Designing a minibinder against a Mor transcription activator domain-containing protein

The target is a Mor transcription activator domain-containing protein from Pseudomonadota.

Target sequence: MSEDQNNFAFEEDFDQLLNNLSDVTDDRALAMSRFKEHLWALVLITERRLNEEGMKGKQAYQLACRLIAEIAHYQGGECRYLPRGDKLKQELRDIQMFRLWHEKSWPVDRIHKEYCPELNTIQVYKILRIKRKEYLAKIQPTLL

Starting binder sequence: QSLSQRIMKVAFETFALAQADNYRRKGDDDSADKILKRAKKADKIDSRDDMIDFGKKMAKDSKNPSLSVIMQRVLILAQ

Modelled complex:
């Protein structure tokens, strides 16, 4: 098989992937539901890295989604280990805590007891407030 | 580095994180460490063509043919 046939197959599949992702990148709630928890955390970390490197607005979010979706397609699904120890684990934990509270409507008591028993309810409230502010800032980039 | 080069760098970092996770799940910490260290070398690449070649070599060495496709799409978005 020639390199040209392999390249052609890749480009066709990639265009189809991009078309399927366009709706996902516009709706964060839908994207969150389509990515496994660990992949969604990688999307948010990747978006932050793109912002730090100067890519702004919805393009950074859309590219982050495309990168992680491509990785998930190739890998067959899931990242369970990340190389940056406890700081990255805490970020993933905090993102999931916000998802349980914001999307699943879990009360703080349940989040504390069933997901993060090592945190007391005061710590859970504090983390949720921080994550809510970050969430609102990303969907309203007018510096509210 | 230009904006497109910085964006390619983030793409390589993201890919390396995911691949390292896969290697560690299989108990291959040495390969995980190597791909993370390799992705960091993108910081020193000065030209767009060299960055593209770096991504292609990284994909070939890591048995990941999708990296070159991701890199091409990053270049389109960065234009």
């Amino acid at each position: 098989m020639s390199e040209d046939q392999n390249n052609f197959a890749f480009e066709e599949d990639f265009d189809q992937l991009l078309n399927n992702l366009s709706d996902v990148t516009d709706d964060r709630a839908l994207a969150m539901s389509r990515f496994k928890e660990h992949l969604w955390a990688l999307v948010l970390i990747t978006e932050r890295r793109l912002n730090e490197e100067g890519m702004k607005g919805k393009q950074a979010y859309q590219l982050a989604c495309r990168l992680i979706a491509e990785i998930a397609h190739y890998q067959g699904g899931e990242c369970r280990y990340l190389p940056r120890g406890d700081k990255l684990k805490q970020e993933l934990r905090d993102i999931q805590m916000f998802r349980l509270w914001h999307e699943k409507s879990w009360p703080v008591d349940r989040i504390h007891k069933e997901y993060c028993p090592e945190l007391n309810t005061i710590q859970v409230y504090k983390i949720l407030r921080i994550k809510r502010k970050e969430y609102l800032a990303k969907i309203q980039p007018t510096l509210l | 580095q230009s904006l497109s080069q910085r964006i390619m760098k983030v793409a390589f970092e993201t890919f390396a994180l995911a691949q390292a996770d896969n290697y560690r799940r299989k108990g291959d910490d040495d390969s995980a460490d190597k791909i993370l260290k390799r992705a960091k070398k993108a910081d020193k690449i000065d030209s767009r063509d060299d960055m593209i070649d770096f991504g292609k070599k990284m994909a070939k060495d890591s048995k990941n043919p999708s990296l070159s496709v991701i890199m091409q799409r990053v270049l389109i978005l960065a234009q």

All the structures and binding outcomes that follow are computed predictions, not measurements.

What happens if the binder's arginine 6 and alanine 11 both go to aspartate? In the starting design, our parent for now, Arg6 lies against target Glu53, forming a salt bridge and a hydrogen bond to its backbone, while Ala11 rests on target Leu67. The pair is expected to reduce affinity greatly, and no reliable binding pose emerges. Either mutation could be responsible, since one puts a negative charge beside a glutamate and the other puts one against a hydrophobic side chain.

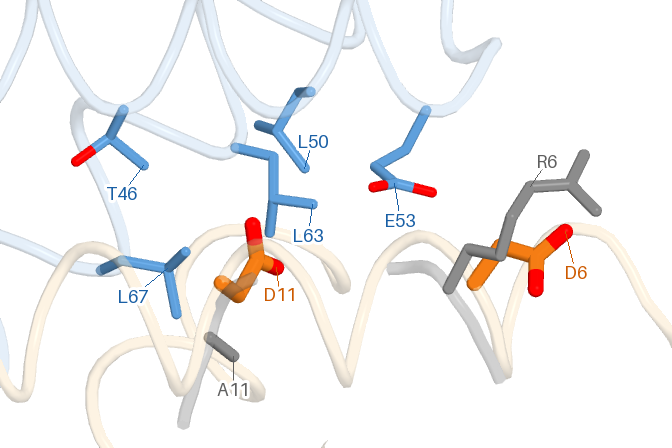
Arginine 6 and alanine 11 to aspartate, overlaid on the parent's pose near target Glu53 and Leu67, with old side chains gray, new ones orange and target residues blue. These views use one predicted model apiece and draw its polar contacts as dashes; some don't hold up in repeat predictions, and the text doesn't count them.

How about leucine 77 to tyrosine, where the leucine sits in the binder's fourth helix against target Leu63 and Arg66? Predicted affinity is about the same, and the parent stays. The tyrosine only grazes target Phe14 and Arg66, so its larger ring seems to find no snug fit.

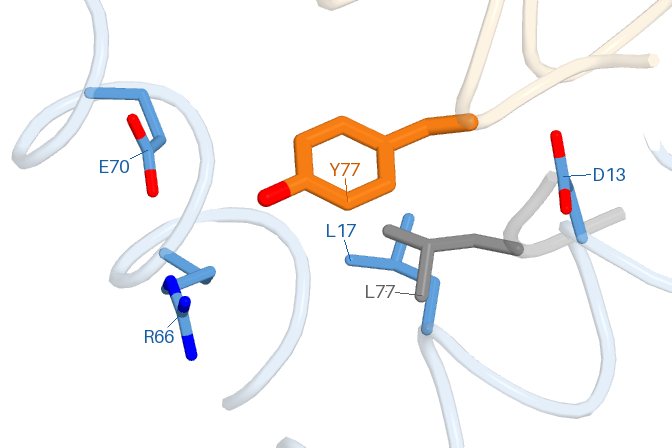
Leucine 77 to tyrosine, with target Asp13, Leu17, Arg66 and Glu70.

Suppose leucine 77 goes to tryptophan, along with valine 10 to tryptophan? Val10, in the binder's first helix, nestles against target Arg49, Leu50 and Glu53. A large loss of affinity is expected, and the binder cannot be placed with confidence. Crowding at position 10 is plausible, but this design cannot separate the two tryptophans.

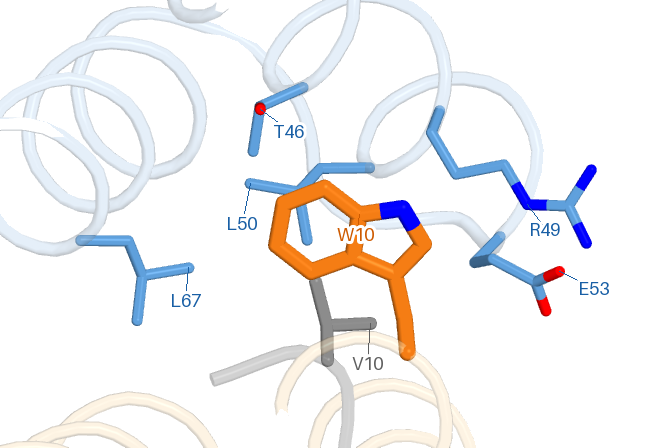
Valine 10 to tryptophan, with target Thr46, Arg49, Leu50, Glu53 and Leu67.

What do leucine 3 to methionine and alanine 78 to serine do together? Leu3 brushes target Glu53, Gly54 and Met55, and Ala78 has no lasting contact with the target. This design is expected to enhance affinity, and it becomes the parent. Met3 settles onto target Gly54, Ser78 stays out of contact, and binder Arg25 gains packing on target Tyr81. Flexible methionine may reach the target's loop better than branched leucine, though neither mutation is tested alone.

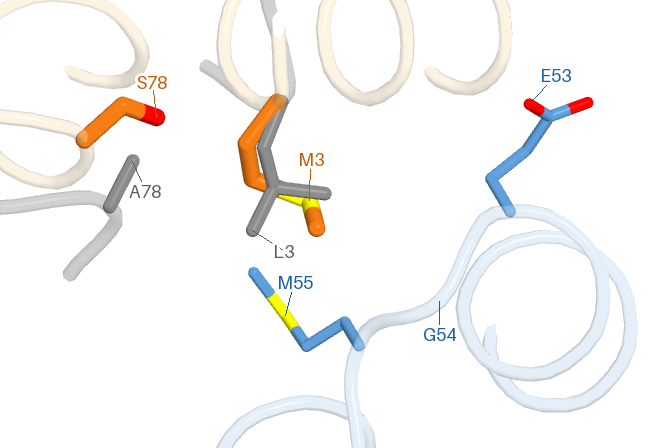
Leucine 3 to methionine and alanine 78 to serine, with target Glu53, Gly54 and Met55.

What should we make of lysine 9 to tyrosine? The binder's Lys9 has mixed company, a salt bridge with target Glu53 and a like charge nearby in target Arg49. The mutation is expected to reduce affinity, so it is dropped. Tyr9 only skims Arg49, the pose shifts, and binder Ile70 leaves target Glu70. The salt bridge was probably worth more than the repulsion cost.

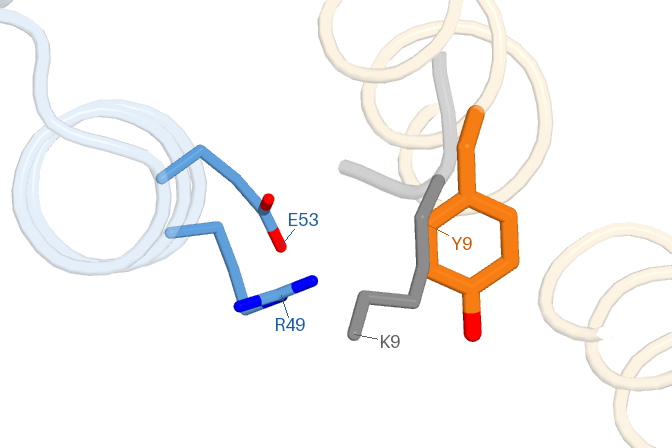
Lysine 9 to tyrosine, with target Arg49 and Glu53.

Where do leucine 17 to phenylalanine and valine 69 to asparagine take us? In the parent, Leu17 contacts target Leu42 and Val69 contacts target Phe8. Affinity is expected to fall, and the parent stands. Phe17 makes only glancing contact with target Ile45, while Asn69 lies against target Tyr74. Both original hydrophobic pairings are gone, and either loss might account for the result.

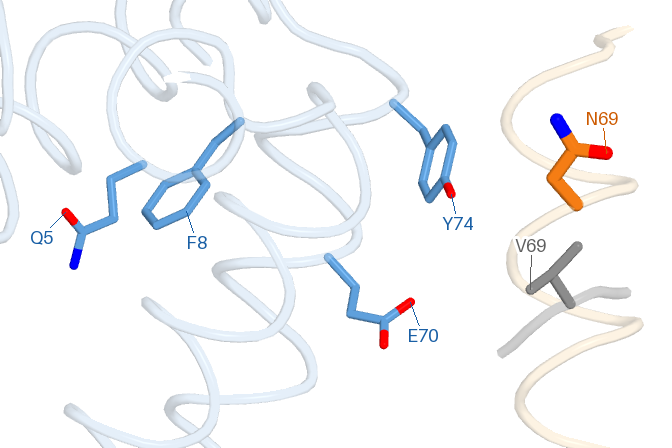
Valine 69 to asparagine, with target Gln5, Phe8, Glu70 and Tyr74.

And lysine 9 to isoleucine, at that same spot between target Glu53 and Arg49? Here the expected reduction in affinity is large. Ile9 keeps no consistent contact with the target, and the pose moves. Both replacements give up the salt bridge, which suggests that it matters. Isoleucine may fare worse because it lacks even tyrosine's light touch on Arg49.

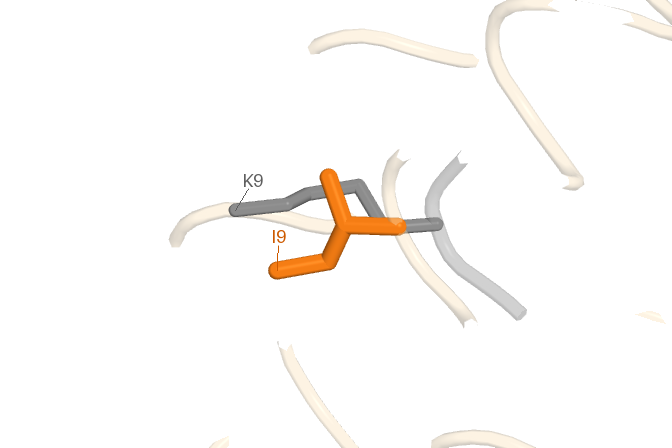
Lysine 9 to isoleucine, with no target residue near enough to draw.

What does a single extra carbon do, as in valine 10 to leucine? The parent's Val10 sits against target Arg49 and Leu50. This mutation is expected to reduce affinity sharply, leaving no dependable pose. Since both residues are hydrophobic, shape is the likely issue: leucine reaches farther and may hold the first helix off the target. That would fit the tryptophan design too.

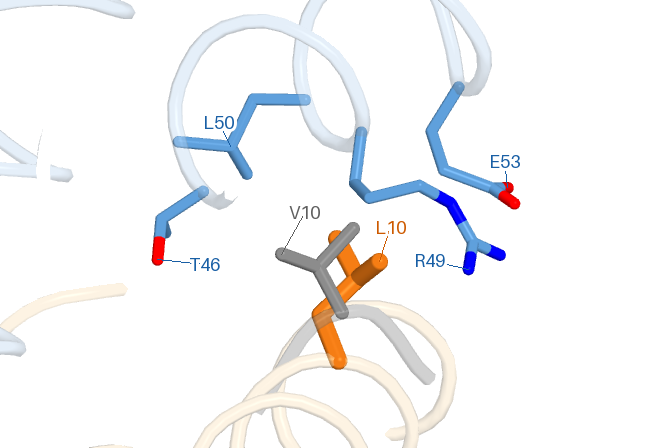
Valine 10 to leucine, with target Thr46, Arg49, Leu50 and Glu53.

What follows from arginine 73 to isoleucine? In the parent, this fourth-helix arginine leans on target Glu11 and forms a salt bridge with it. The change is expected to enhance affinity, and we have a new parent. The pose shifts and Ile73 meets target Leu92. In the binder's first helix, Phe15 and Ala18 now reach target Ile71, and the Ala18 backbone hydrogen bonds to target Gln75. The arginine's partners have varied between designs, so its salt bridge may have been worth less than a nonpolar fit in this region.

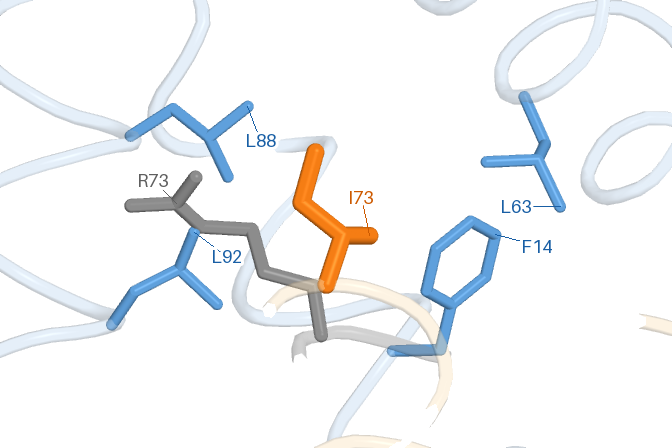
Arginine 73 to isoleucine, with target Phe14, Leu63, Leu88 and Leu92.

How does leucine 17 to threonine fare, with Leu17 still against target Leu42? Lower affinity is expected, and the leucine is kept. Thr17 also touches Leu42, but the pose shifts, breaking the hydrogen bonds from binder Ala18 to target Gln75 and from binder Asp21 to target His38. Leucine's size and shape may help seat this helix, which would also fit the design carrying phenylalanine here.

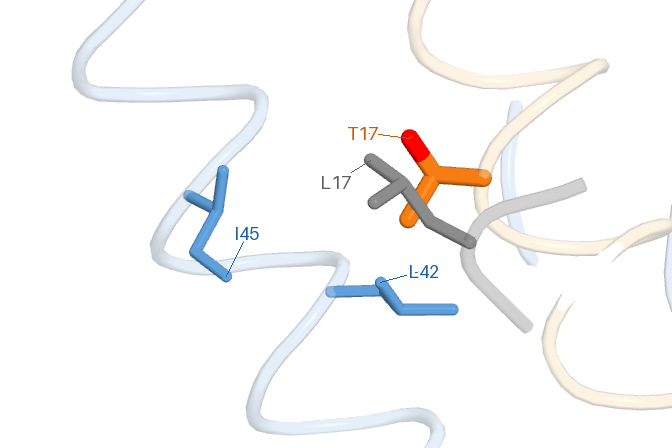
Leucine 17 to threonine, with target Leu42 and Ile45.

What about asparagine 22 to tyrosine, farther along the first helix, where the asparagine rests on target Gln75? This mutation is expected to enhance affinity and is carried into the next parent. Tyr22 lies on the same glutamine, and binder Asn64 gains a hydrogen bond to the backbone of target Ile71, although binder Asp21 loses its bond to target His38. The ring probably offers Gln75 a broader surface.

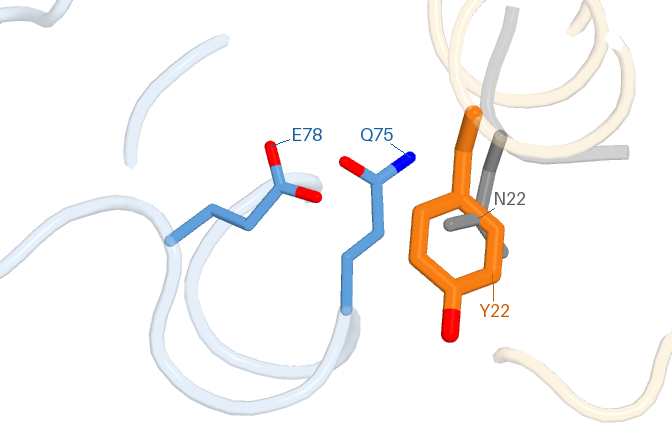
Asparagine 22 to tyrosine, with target Gln75 and Glu78.

What comes of arginine 6 to alanine, given the arginine's packing, salt bridge and hydrogen bond with target Glu53? The design is expected to reduce affinity greatly and is set aside. Ala6 still touches Glu53, and binder Met3 now does too, but neither replaces the polar interactions. With Arg6 changed alone, we can infer that its charge and hydrogen bonding count for much more than contact by itself.

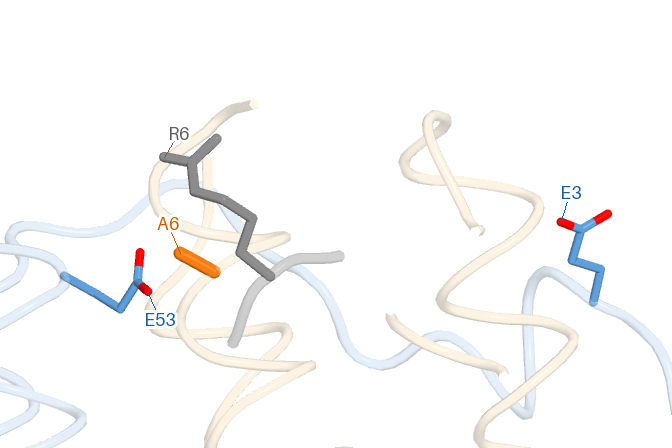
Arginine 6 to alanine, with target Glu3 and Glu53.

How does the binder respond to tyrosine 22 to glycine, where the ring covers target Gln75? Predicted affinity drops, so the tyrosine stays. Gly22 loses touch with the target and the pose shifts. The salt bridge from binder Arg25 to target Glu78 disappears, as does the Asn64 hydrogen bond to target Ile71. The missing ring likely matters, and glycine may also loosen the helix.

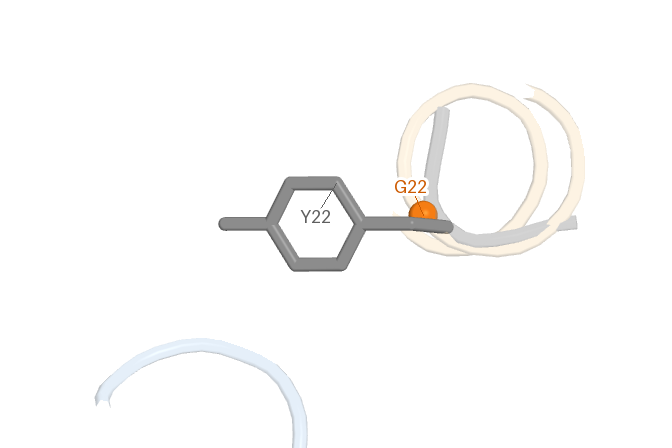
Tyrosine 22 to glycine, with no target residue near enough to draw.

Does anything change with serine 78 to asparagine, when the serine only brushes target Phe10? Affinity is expected to hold about level, and the parent is retained. Asn78 grazes target Met55, and binder Asp21 regains its hydrogen bond to target His38 without evident benefit. This position seems too peripheral for the swap to matter.

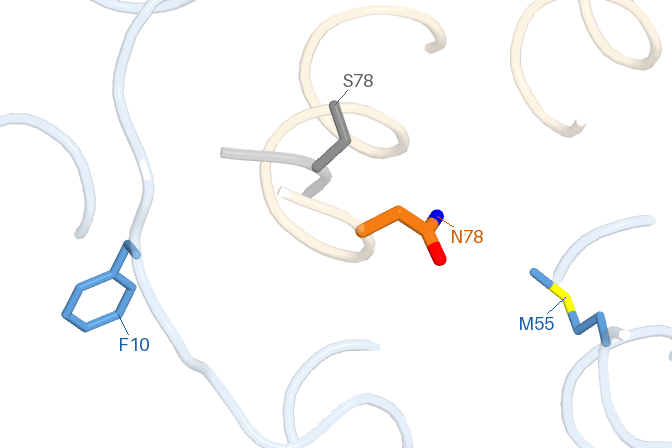
Serine 78 to asparagine, with target Phe10 and Met55.

What of glutamine 1 to lysine, at the binder's very tip, which has no regular contact with the target? No real change in affinity is expected, and the mutation is not kept. Lys1 finds no partner either, which probably explains why its charge adds nothing. Binder Arg25 loses a hydrogen bond to target His38 at no apparent cost.

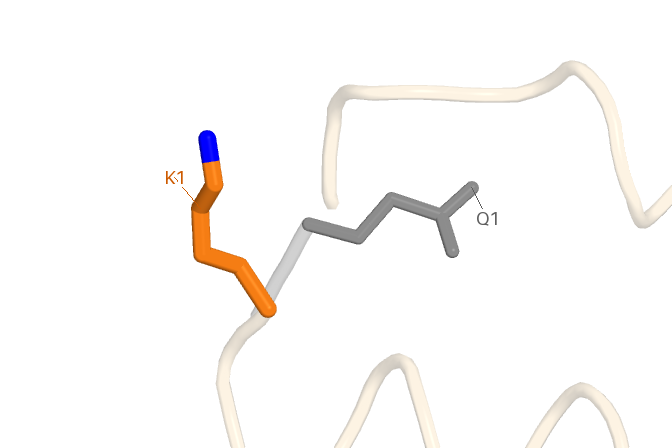
Glutamine 1 to lysine, with no target residue near enough to draw.

What if valine 10 goes to alanine and isoleucine 76 to methionine? Val10 contacts target Arg49 and Leu50, while Ile76 lies against target Leu92 and Ile95, its backbone hydrogen bonded to target Arg99. The pair is expected to reduce affinity severely, with no trustworthy pose. Alanine may leave a gap, or methionine may fit less well than compact isoleucine, and we cannot tell which.

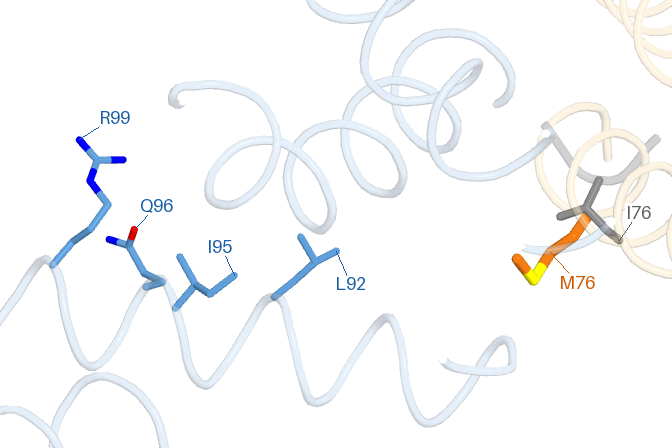
Isoleucine 76 to methionine, with target Leu92, Ile95, Gln96 and Arg99.

How do phenylalanine 15 to leucine and glutamine 19 to serine play out? Phe15 rests on target Ile71, and Gln19 hydrogen bonds to target Gln75. Expected affinity falls steeply, and the parent stays. Leu15 and Ser19 keep those same interactions, so the local contacts do not explain it. Elsewhere, binder Arg25 loses its salt bridge to target Glu78, and binder Asn64 and Ser66 lose their hold on Ile71. Perhaps the smaller side chains support the surrounding interface less well.

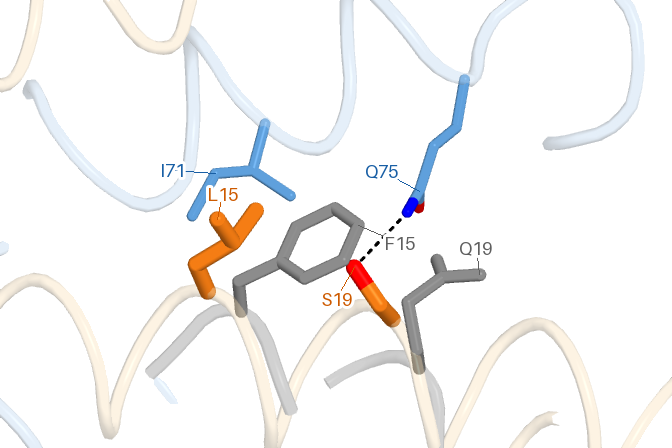
Phenylalanine 15 to leucine and glutamine 19 to serine, with target Ile71 and Gln75.

What happens with asparagine 64 to glutamine plus isoleucine 70 to leucine? Asn64, in a binder loop, lies on target Tyr74 and hydrogen bonds to the backbone of target Ile71, while Ile70 sits against target Leu67 and Ile71. Together they are expected to reduce affinity greatly. Gln64 loses the hydrogen bond and only skims target Tyr74 and Gln75. Leu70 keeps its predecessor's partners and adds target Glu70, but the pose shifts and binder Arg25 lets go of target His38 and Glu78. Glutamine may be too long for the backbone bond, though leucine could share the blame.

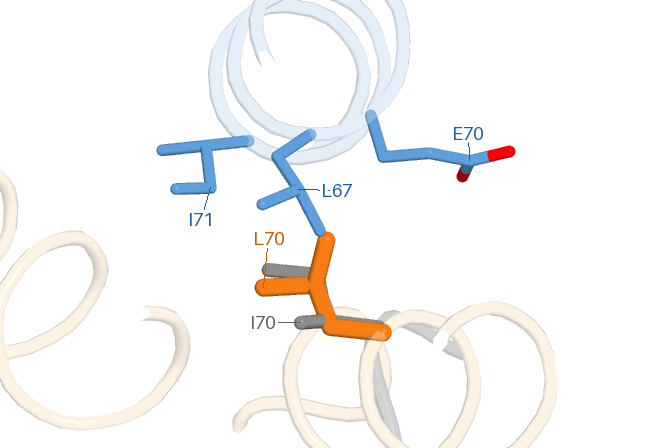
Isoleucine 70 to leucine, with target Leu67, Glu70 and Ile71.

And what do glutamine 1 to valine and tyrosine 22 to phenylalanine bring? Gln1 is away from the target, and Tyr22 lies on target Gln75. The design is expected to leave affinity essentially unchanged, so the parent remains. Val1 stays out of contact and Phe22 still covers Gln75, suggesting that the ring matters more than tyrosine's hydroxyl.

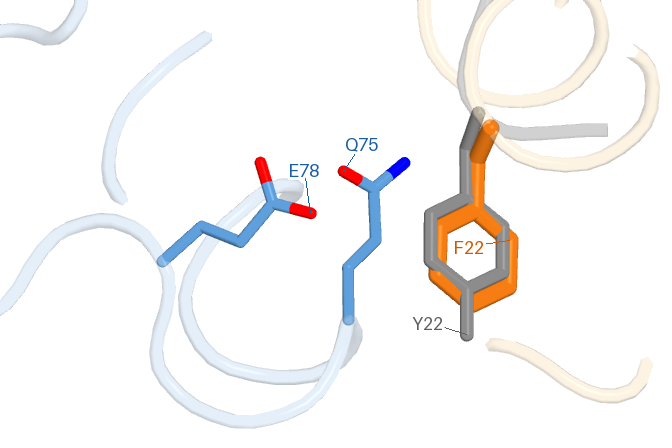
Tyrosine 22 to phenylalanine, with target Gln75 and Glu78.

The best design overall therefore carries leucine 3 to methionine, asparagine 22 to tyrosine, arginine 73 to isoleucine and alanine 78 to serine. It is expected to enhance affinity greatly over the starting binder, and its interface is predicted with confidence.

Final binder sequence: QSMSQRIMKVAFETFALAQADYYRRKGDDDSADKILKRAKKADKIDSRDDMIDFGKKMAKDSKNPSLSVIMQIVLILSQ

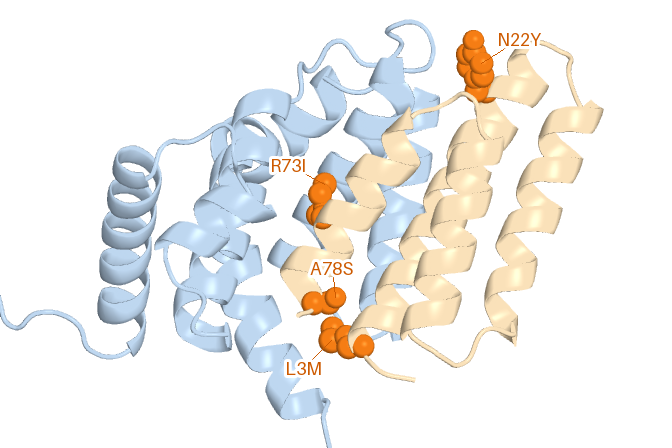
The whole final complex, with the target pale blue, the binder pale orange and the side chains that differ from the start as orange spheres.

So what does this target want? Along the binder's first helix, the predictions favor arginine at 6 for target Glu53, and lysine at 9 over tyrosine or isoleucine, although that comparison comes from an earlier pose. They favor a compact valine at 10 against target Arg49 and Leu50, leucine at 17, and an aromatic ring at 22 over target Gln75. Methionine at 3 and the pairing of Phe15 with Gln19 are also favored, on the evidence of double mutations.

In and around the fourth helix, the predictions favor nonpolar isoleucine over arginine at 73, which in the final design meets target Leu88. Beside it, binder Ile70, Ile76 and Leu77 cover hydrophobic target residues including Leu67, Leu92 and Phe14, while Asn64 bonds to the backbone of target Ile71. Positions 1 and 78 appear tolerant of the changes tried.

The predictions argue against removing the positive charges near target Glu53, enlarging position 10, or putting glycine at 22. They also advise care with mild-looking swaps at close contacts, where a similar chemistry does not guarantee a similar fit.